# Tuning a nanobody against a helical bacterial protein, one step at a time

The target is an ANR family transcriptional regulator from Aeromonas enteropelogenes, and the chain shown may be only one domain of it. The binder is a nanobody of 118 residues, numbered here sequentially along the chain.

Target sequence: MNFSKKVNPNGYRALSDRAVKLERNGEYSAASDMWQRAQLVAKDIRNREWARARKVWCRNKANKVLAADMQAQSQAAPRGCK

Starting nanobody: QVQLVESGGGLVQAGGSLRLSCAASGSTSNLFFMGWYRQAPGKERELVAAIGSDGDNAYYADSVKGRFTISRDNAKNTVYLQMNSLKPEDTAVYYCAANDGTGGADYWGQGTQVTVSS

Modelled complex:
């Protein structure tokens, strides 16, 4: 068993791959948080800027999804499911 | 693999407009996030605008908000950058970027020069 050669689970590649998986699952708020973490560890300026843009994109998407869900609940159940 | 080809760059007077295009070809079904970077001589590369697959959620750098508009035609796998009210400080090489399901900007175009004269 060799513990010194494991892939860094908190490196840019690991974090950005997890963020993409969260995006694919529609978990945009969690994806945005993961992109923030990836941005903070990115050594390459291109990756850092990419992660920042993806973070913002995911946050905006999460807000749009939340707004759509609240509208659907209001139309489907006006009898006070709050 | 995906190839990105930019077009539409050129020389324009301040106050003018240009429209950049970036056509994606190859295995494009997984392309999710596309965007435009720019780099002026002696300056850091900056992300200018980016757009996801839904086409209505866009990111803009503060320096270009209200002047630039990114849009995407998924049927043509093409992203556009409409640049209005151009300023000399917009002069740069503009690069198209995209990813296909990995965490990085995996695909880059060759760049197209935009020059804005005063």
């Amino acid at each position: 068993m060799n513990f010194s050669k494991k892939v860094n689970p908190n490196g840019y590649r690991a974090l950005s791959d997890r963020a993409v998986k969260l995006e694919r699952n529609g978990e945009y708020s969690a994806a945005s948080d993961m992109w923030q973490r990836a941005q903070l560890v990115a050594k390459d300026i291109r990756n850092r800027e990419w992660a920042r843009a993806r973070k913002v994109w995911c946050r905006n998407k999460a807000n749009k999804v939340l707004a759509a869900d609240m509208q659907a609940q209001s139309q489907a159940a006006p009898r006070g499911c709050k | 693999q995906v190839q990105l080809v930019e077009s539409g760059g050129g020389l324009v007077q301040a106050g003018g407009s240009l429209r950049l295009s970036c056509a994606a070809s190859g295995s494009t079904s997984n392309l999710f996030f596309m965007g435009w970077y720019r780099q002026a001589p002696g300056k850091e590369r900056e992300l200018v605008a980016a757009i996801g697959s839904d086409g209505d959620n866009a990111y803009y750098a503060d320096s270009v908000k209200g002047r630039f508009t990114i849009s995407r035609d998924n049927a043509k796998n093409t992203v556009y950058l409409q640049m209005n009210s151009l300023k000399p400080e917009d002069t740069a090489v503009y690069y198209c970027a995209a990813n296909d399901g990995t965490g990085g900007a995996d695909y880059w175009g060759q760049g197209t020069q935009v020059t804005v004269s005063s």

In its starting model, the nanobody sits against helices of the target. Target W50 is the hub: binder residues F33, Y37, A97, N99 and A105 all pack against it. Nearby, the CDR2 loop works on target W57 through N57, while Y59 packs on A53 and V56 and hydrogen-bonds to R52. In CDR3, the backbone of G103 hydrogen-bonds to target D17. Framework residues R45 and W108 lie against target R46, an awkward pairing of like charges in the case of R45.

Both the structures and the verdicts below are computed, not measured: each edit is judged by modelling the complex and scoring its interface. Every step starts from the baseline, meaning the best design so far.

## Step 1: F33Y

F33 sits in CDR1, its ring packed against target W50, R54 and W57. This edit keeps the ring and adds a hydroxyl group.

Binding to the target is what is examined for the F33Y variant, and the predicted result is a loss relative to the baseline, which stays as it was. The model gives Y33 no dependable placement. One plausible reason is that the added polar group suits this largely nonpolar pocket poorly.

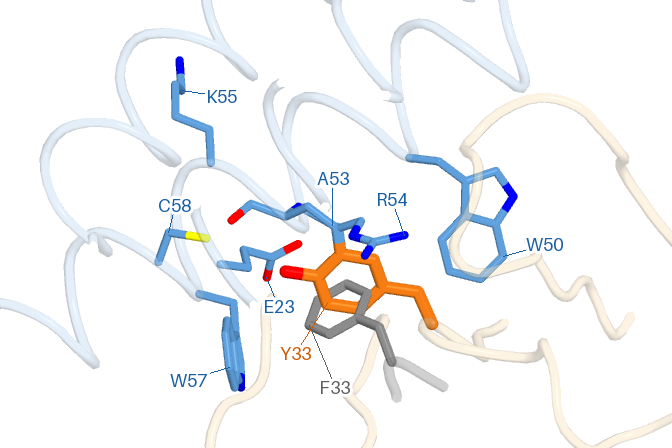
Close-up of F33Y, with the old side chain in gray, the new one in orange and target residues, including W50, R54 and W57, in blue. Dashes in these pictures mark polar contacts in a single prediction; the text counts only contacts that most of the models share.

## Step 2: F33I

The same residue changes again, from the same baseline. Isoleucine stays nonpolar but gives up the aromatic ring that packs on W50, R54 and W57.

F33I, within the binding region of the binder, is predicted to disfavor binding to the target, so F33 stays. I33 has no reliably modelled position either. Taken with step 1, this suggests that the site wants a side chain both aromatic and free of polar groups.

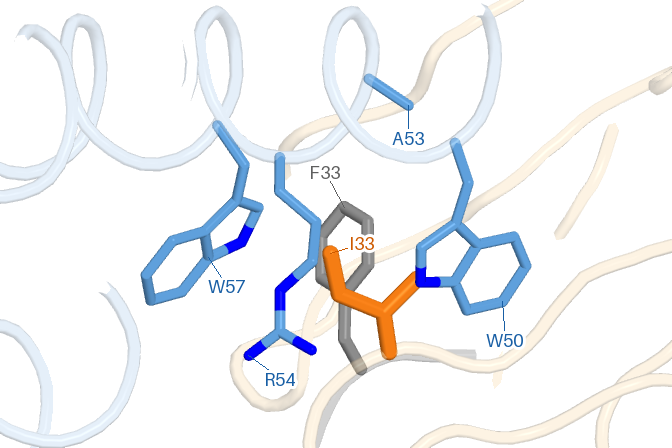
Close-up of F33I beside target residues W50, A53, R54 and W57.

## Step 3: G103I

G103 is in CDR3. It has no side chain, and its contribution is a backbone hydrogen bond to target D17. Isoleucine adds a branched, nonpolar side chain.

The modelled affinity conferred by G103I trails that of the baseline, and the edit is dropped. The new residue cannot be placed with confidence. The likely problem is bulk where the chain itself runs close to the target.

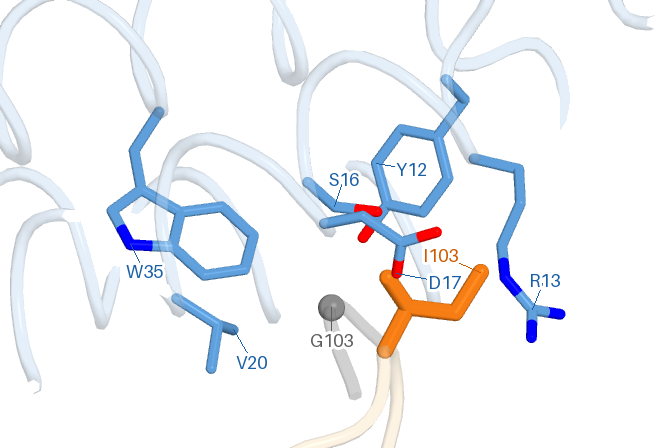
Close-up of G103I near target residues R13, S16, D17 and V20.

## Step 4: G103E

Here the same glycine becomes glutamate, which is long and negatively charged. The contact at stake is again the backbone hydrogen bond to target D17.

The G103E variant is thought to leave this binder less able to bind the target, by the model's reckoning, and G103 is kept. E103 also lacks a trustworthy placement. Because uncharged isoleucine fails here too, size is the simplest shared explanation, though a negative charge near D17 could add to the trouble.

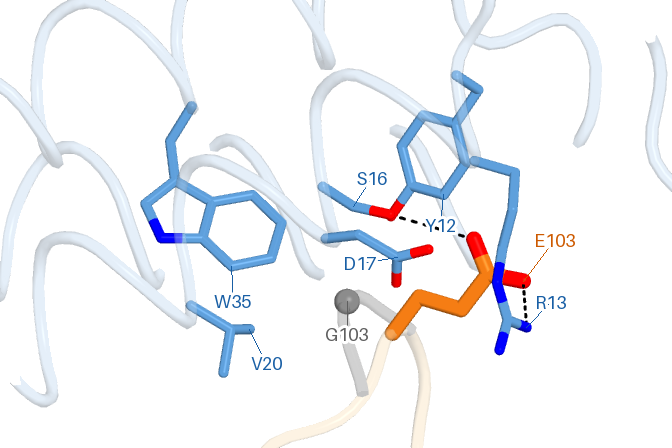
Close-up of G103E near target residues R13, S16, D17 and V20.

## Step 5: N99P and T102S

Two CDR3 edits arrive together. N99 packs on target W50, and proline would replace its polar side chain with a compact, rigid ring. T102 only grazes target D17 and V20, and serine is a slightly smaller relative that keeps the hydroxyl.

Looking at N99P with T102S, the predicted binding verdict is favorable, and both edits join the baseline. P99 still packs on W50, while S102 makes only glancing contact with R13, D17 and V20. These small changes don't explain the gain, nor do they show which edit matters more.

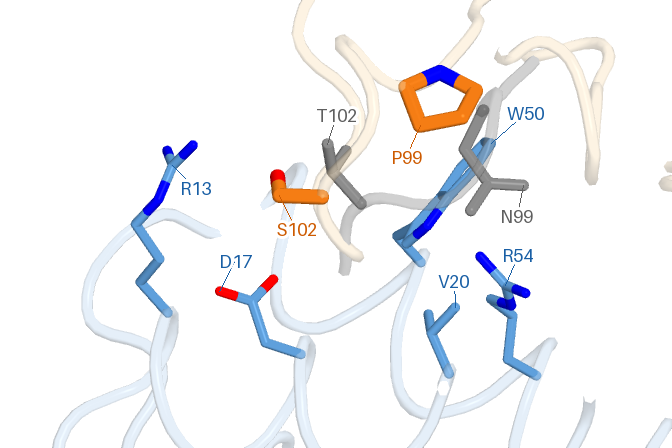
Close-up of N99P and T102S, with target residues R13, D17, V20, W50 and R54.

## Step 6: F33L and N57D

F33 still packs on target W50, R54 and W57; leucine would keep the grease but lose the ring. N57, in CDR2, packs on W57 and exchanges hydrogen bonds with its backbone. Aspartate is similar in size but carries a negative charge.

Modelled in complex with the target, the F33L and N57D variant is seemingly a much weaker binder, and neither edit is kept. Neither new side chain has a confident position. Loss of the ring at 33 fits the earlier pattern, but the pair cannot reveal how much N57D contributes.

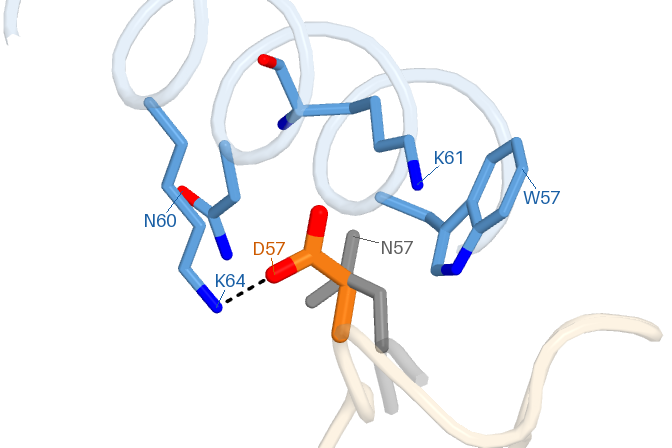
Close-up of N57D, one of the two edits, with target residues W57, N60, K61 and K64.

## Step 7: G35V

G35 lies in CDR1 and just brushes target W50. Valine puts a small, branched, nonpolar side chain there.

Binding of the G35V variant is examined next, and the predicted result is a loss relative to the baseline; G35 remains. V35 does pack on W50, but its neighbors pay: Y37 loses its packing on W50 and its hydrogen bond to the backbone of R46, and L47 loses a backbone hydrogen bond to E49. The extra bulk probably disturbs residues that were already well used.

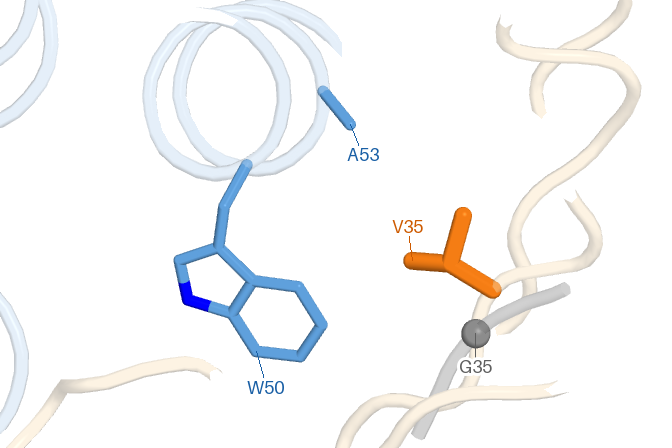
Close-up of G35V beside target residues W50 and A53.

## Step 8: Y59I

Y59, in CDR2, packs on target A53 and V56. The hydrogen bond to R52 seen in the starting model is no longer present in the baseline. Isoleucine removes the ring and its hydroxyl, leaving a compact nonpolar side chain.

Y59I, within the binding region of the binder, is predicted to favor binding to the target, and it enters the baseline. I59 packs on W57 as well as A53 and V56, a sensible match of nonpolar surfaces. Nearby, binder D56 also forms a salt bridge with target K64.

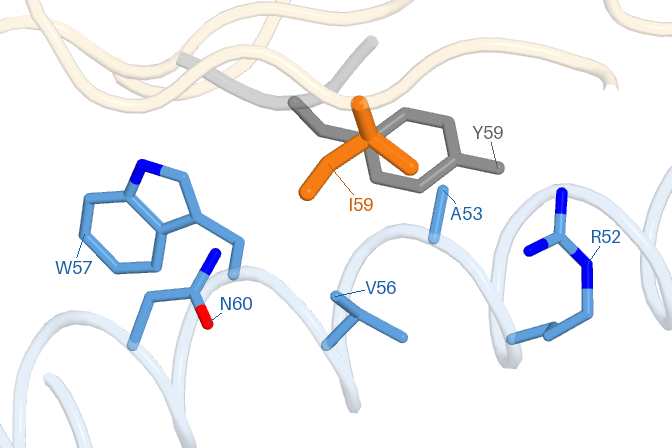
Close-up of Y59I with target residues R52, A53, V56, W57 and N60.

## Step 9: N57G

In the current baseline, the side chain of N57 hydrogen-bonds to the backbone of target W57 and to N60, and it packs on W57. Glycine removes that side chain altogether.

The modelled affinity conferred by N57G about equals that of the baseline, so the baseline is left unchanged. G57 merely skims W57, but the backbone of neighboring D56 gains a hydrogen bond to the same residue. That exchange may offset the loss.

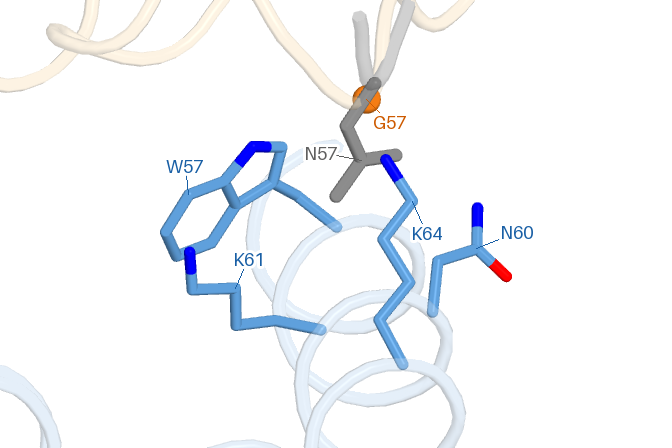
Close-up of N57G with target residues W57, N60, K61 and K64.

## Step 10: G52M

G52, in CDR2, lightly touches target W57. Methionine brings a long, flexible, nonpolar side chain.

The G52M variant is thought to leave this binder far less able to bind the target, again as a prediction, and G52 stays. M52 cannot be placed reliably. Nonpolar character should suit W57, so the likelier obstacle is size.

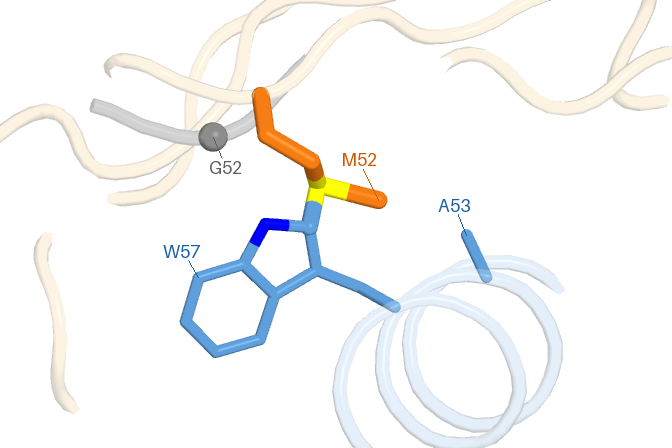
Close-up of G52M beside target residues A53 and W57.

## Step 11: G35Y

Back in CDR1, G35 still makes only slight contact with target W50. Tyrosine is a much larger replacement than valine, with an aromatic ring and a hydroxyl.

Looking at G35Y, the predicted binding verdict is strongly unfavorable, and the glycine is retained. Y35 has no confident placement. With G35V also failing, the inference is that there is little room for a side chain here.

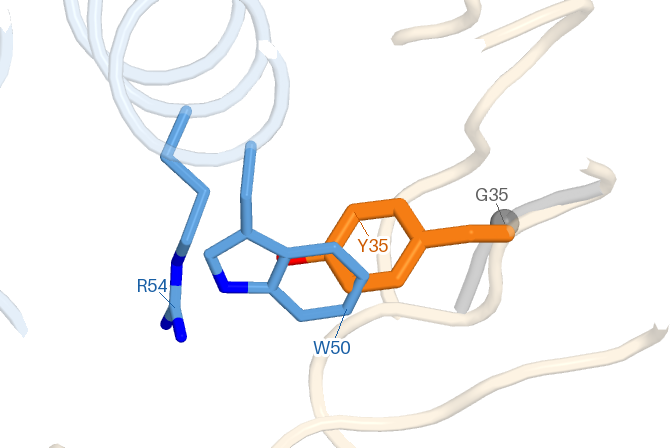
Close-up of G35Y, the variant laid onto the earlier design's pose, with target residues W50 and R54.

## Step 12: N57G and A105I

N57G returns, now with a partner. N57 has the same contacts with W57 and N60 as in step 9. A105, in CDR3, packs on target W50, and isoleucine offers a larger nonpolar surface.

Modelled in complex with the target, the N57G and A105I variant is seemingly a stronger binder, and both edits are carried forward. I105 packs on W50, G57 grazes W57 and K64, and the backbones of D56 and G103 hydrogen-bond to W57 and D17 respectively. Since N57G alone was neutral, A105I probably helps, either by itself or in combination.

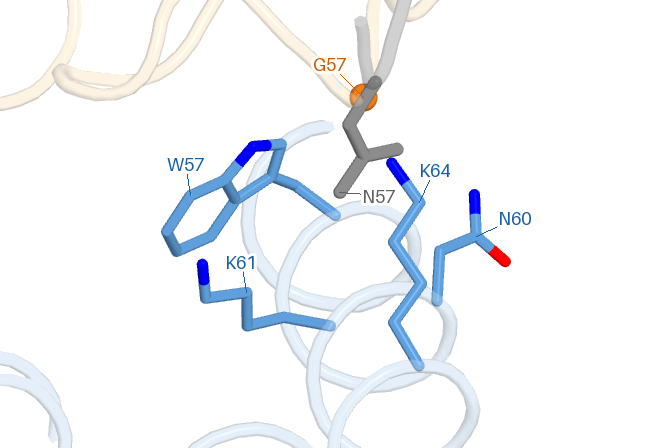
Close-up of N57G, one of the two edits, with target residues W57, N60, K61 and K64.

## Step 13: N30K and P99R

N30, in CDR1, just reaches target R24, and lysine would add a positive charge. P99 packs on target W50; arginine is long, flexible and also positive.

Binding is examined for the N30K and P99R variant, and the predicted result is a large loss relative to the baseline, which keeps N30 and P99. The whole pose shifts: R99 forms a salt bridge with target D69 and packs on M70, while K30 finds no steady partner. A new charge pair evidently doesn't make up for the old arrangement, though the edits' effects can't be separated.

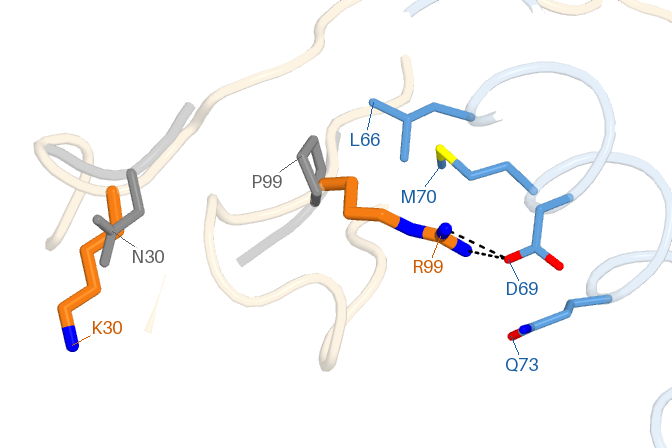
Close-up of P99R and N30K, with the old binder laid onto the new pose and target residues L66, D69, M70 and Q73.

## Step 14: F33N and D54S

F33 now packs on target W50, A53, R54 and W57, and asparagine would make the site small and polar. D54, in CDR2, forms a salt bridge with target K61; serine is polar but uncharged.

F33N with D54S, within the binding region of the binder, is predicted to disfavor binding strongly, and both original residues stay. Neither replacement is confidently placed. Losing an aromatic contact and a charge pair together could well be costly, but their shares are unknown.

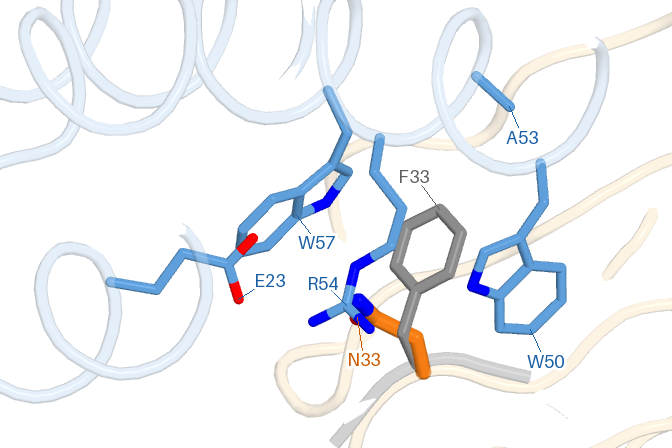
Close-up of F33N, the variant laid onto the earlier design's pose, with target residues W50, A53, R54 and W57.

## Step 15: P99I

P99 is tested alone this time. It packs on target W50, and isoleucine is also nonpolar but lacks proline's rigid ring.

The modelled affinity conferred by P99I trails that of the baseline by a wide margin, so P99 is kept. I99 has no dependable position. Nonpolar character alone is apparently not enough, and proline's stiffness may matter.

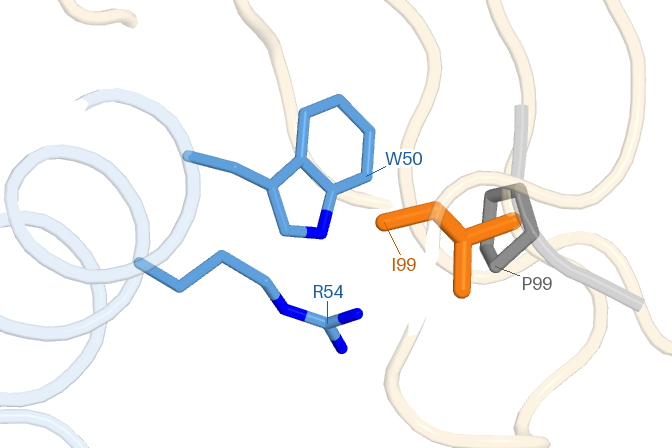
Close-up of P99I, the variant laid onto the earlier design's pose, with target residues W50 and R54.

## Step 16: D106G

D106, near the end of CDR3, has no steady contact with the target. Glycine removes its negative charge and its side chain.

The D106G variant is thought to leave this binder better able to bind the target, as far as the model can tell, and the edit joins the baseline. G106 touches nothing either, but the loop's contacts change. The backbone of S102 now hydrogen-bonds to target S16 and D17, and that of G103 switches from D17 to R54. Glycine's flexibility may let the loop settle differently.

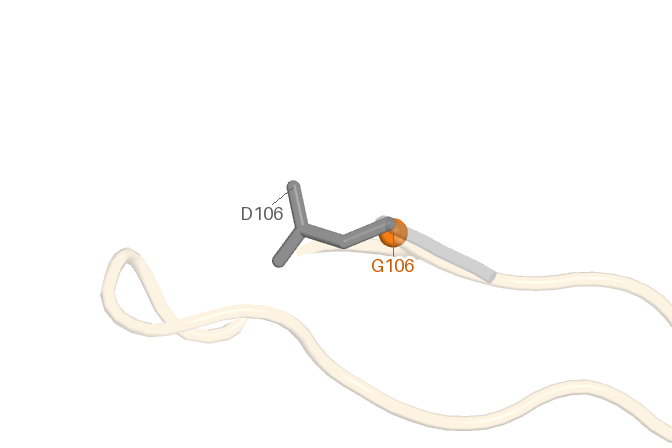
Close-up of D106G, where no target residue is close enough to be drawn.

## Step 17: S102L and I105D

S102 now hydrogen-bonds to target R13, S16 and D17, and leucine would replace its small polar side chain with a larger nonpolar one. I105 packs on target R46 and W50, where aspartate would bring a negative charge.

Looking at S102L with I105D, the predicted binding verdict is strongly unfavorable, and neither edit is adopted. L102 only brushes R13 and D17, D105 has no steady contact, and G103 loses its backbone hydrogen bonds to W50 and R54. L47 gains packing on W50, evidently too little to compensate. Swapping polar for nonpolar and the reverse looks like a mismatch at both sites, though their effects stay entangled.

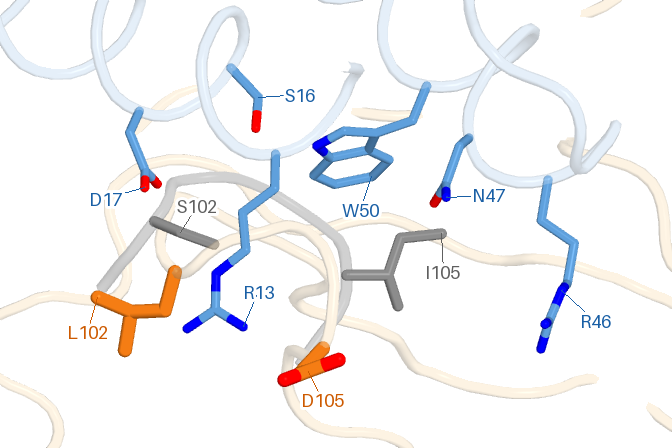
Close-up of S102L and I105D with target residues R13, S16, D17, R46 and W50.

## The final design

The best design is the baseline from step 16. It carries N57G, Y59I, N99P, T102S, A105I and D106G, and it is predicted to bind far better than the start.

Final nanobody: QVQLVESGGGLVQAGGSLRLSCAASGSTSNLFFMGWYRQAPGKERELVAAIGSDGDGAIYADSVKGRFTISRDNAKNTVYLQMNSLKPEDTAVYYCAAPDGSGGIGYWGQGTQVTVSS

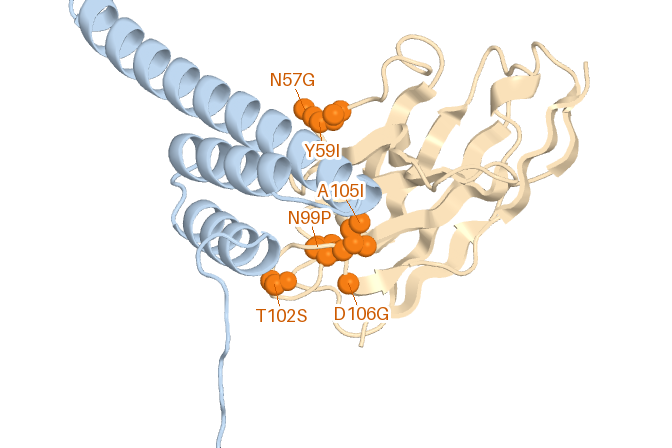
The whole final complex, with the target in pale blue, the binder in pale orange and the side chains that differ from the start as orange spheres.

## What this target wants from a binder

The predictions favor a nonpolar core built around target W50 and W57. Position 33 should stay phenylalanine: tyrosine and isoleucine each fall short alone, and leucine and asparagine fail in company. Position 59 suits isoleucine, which packs on A53, V56 and W57. Position 105 appears to suit isoleucine too, while aspartate there belongs to a failed pair. At 99, proline is favored over isoleucine, and arginine appears only in a losing pair.

Around that core, the predictions favor small residues where the chain runs close. Glycine is best kept at 35, 52 and 103, since every larger side chain tried there does worse. Position 57 tolerates glycine or asparagine about equally. Serine at 102 makes useful polar contacts with R13, S16 and D17 in the final model, and glycine at 106 helps without touching the target.

At the rim, acidic D54 and D56 pair with target lysines K61 and K64, so negative charge makes sense there, although D54 was changed only alongside F33. What to avoid is bulk at the close-fitting glycines, and polar or charged groups in the nonpolar core.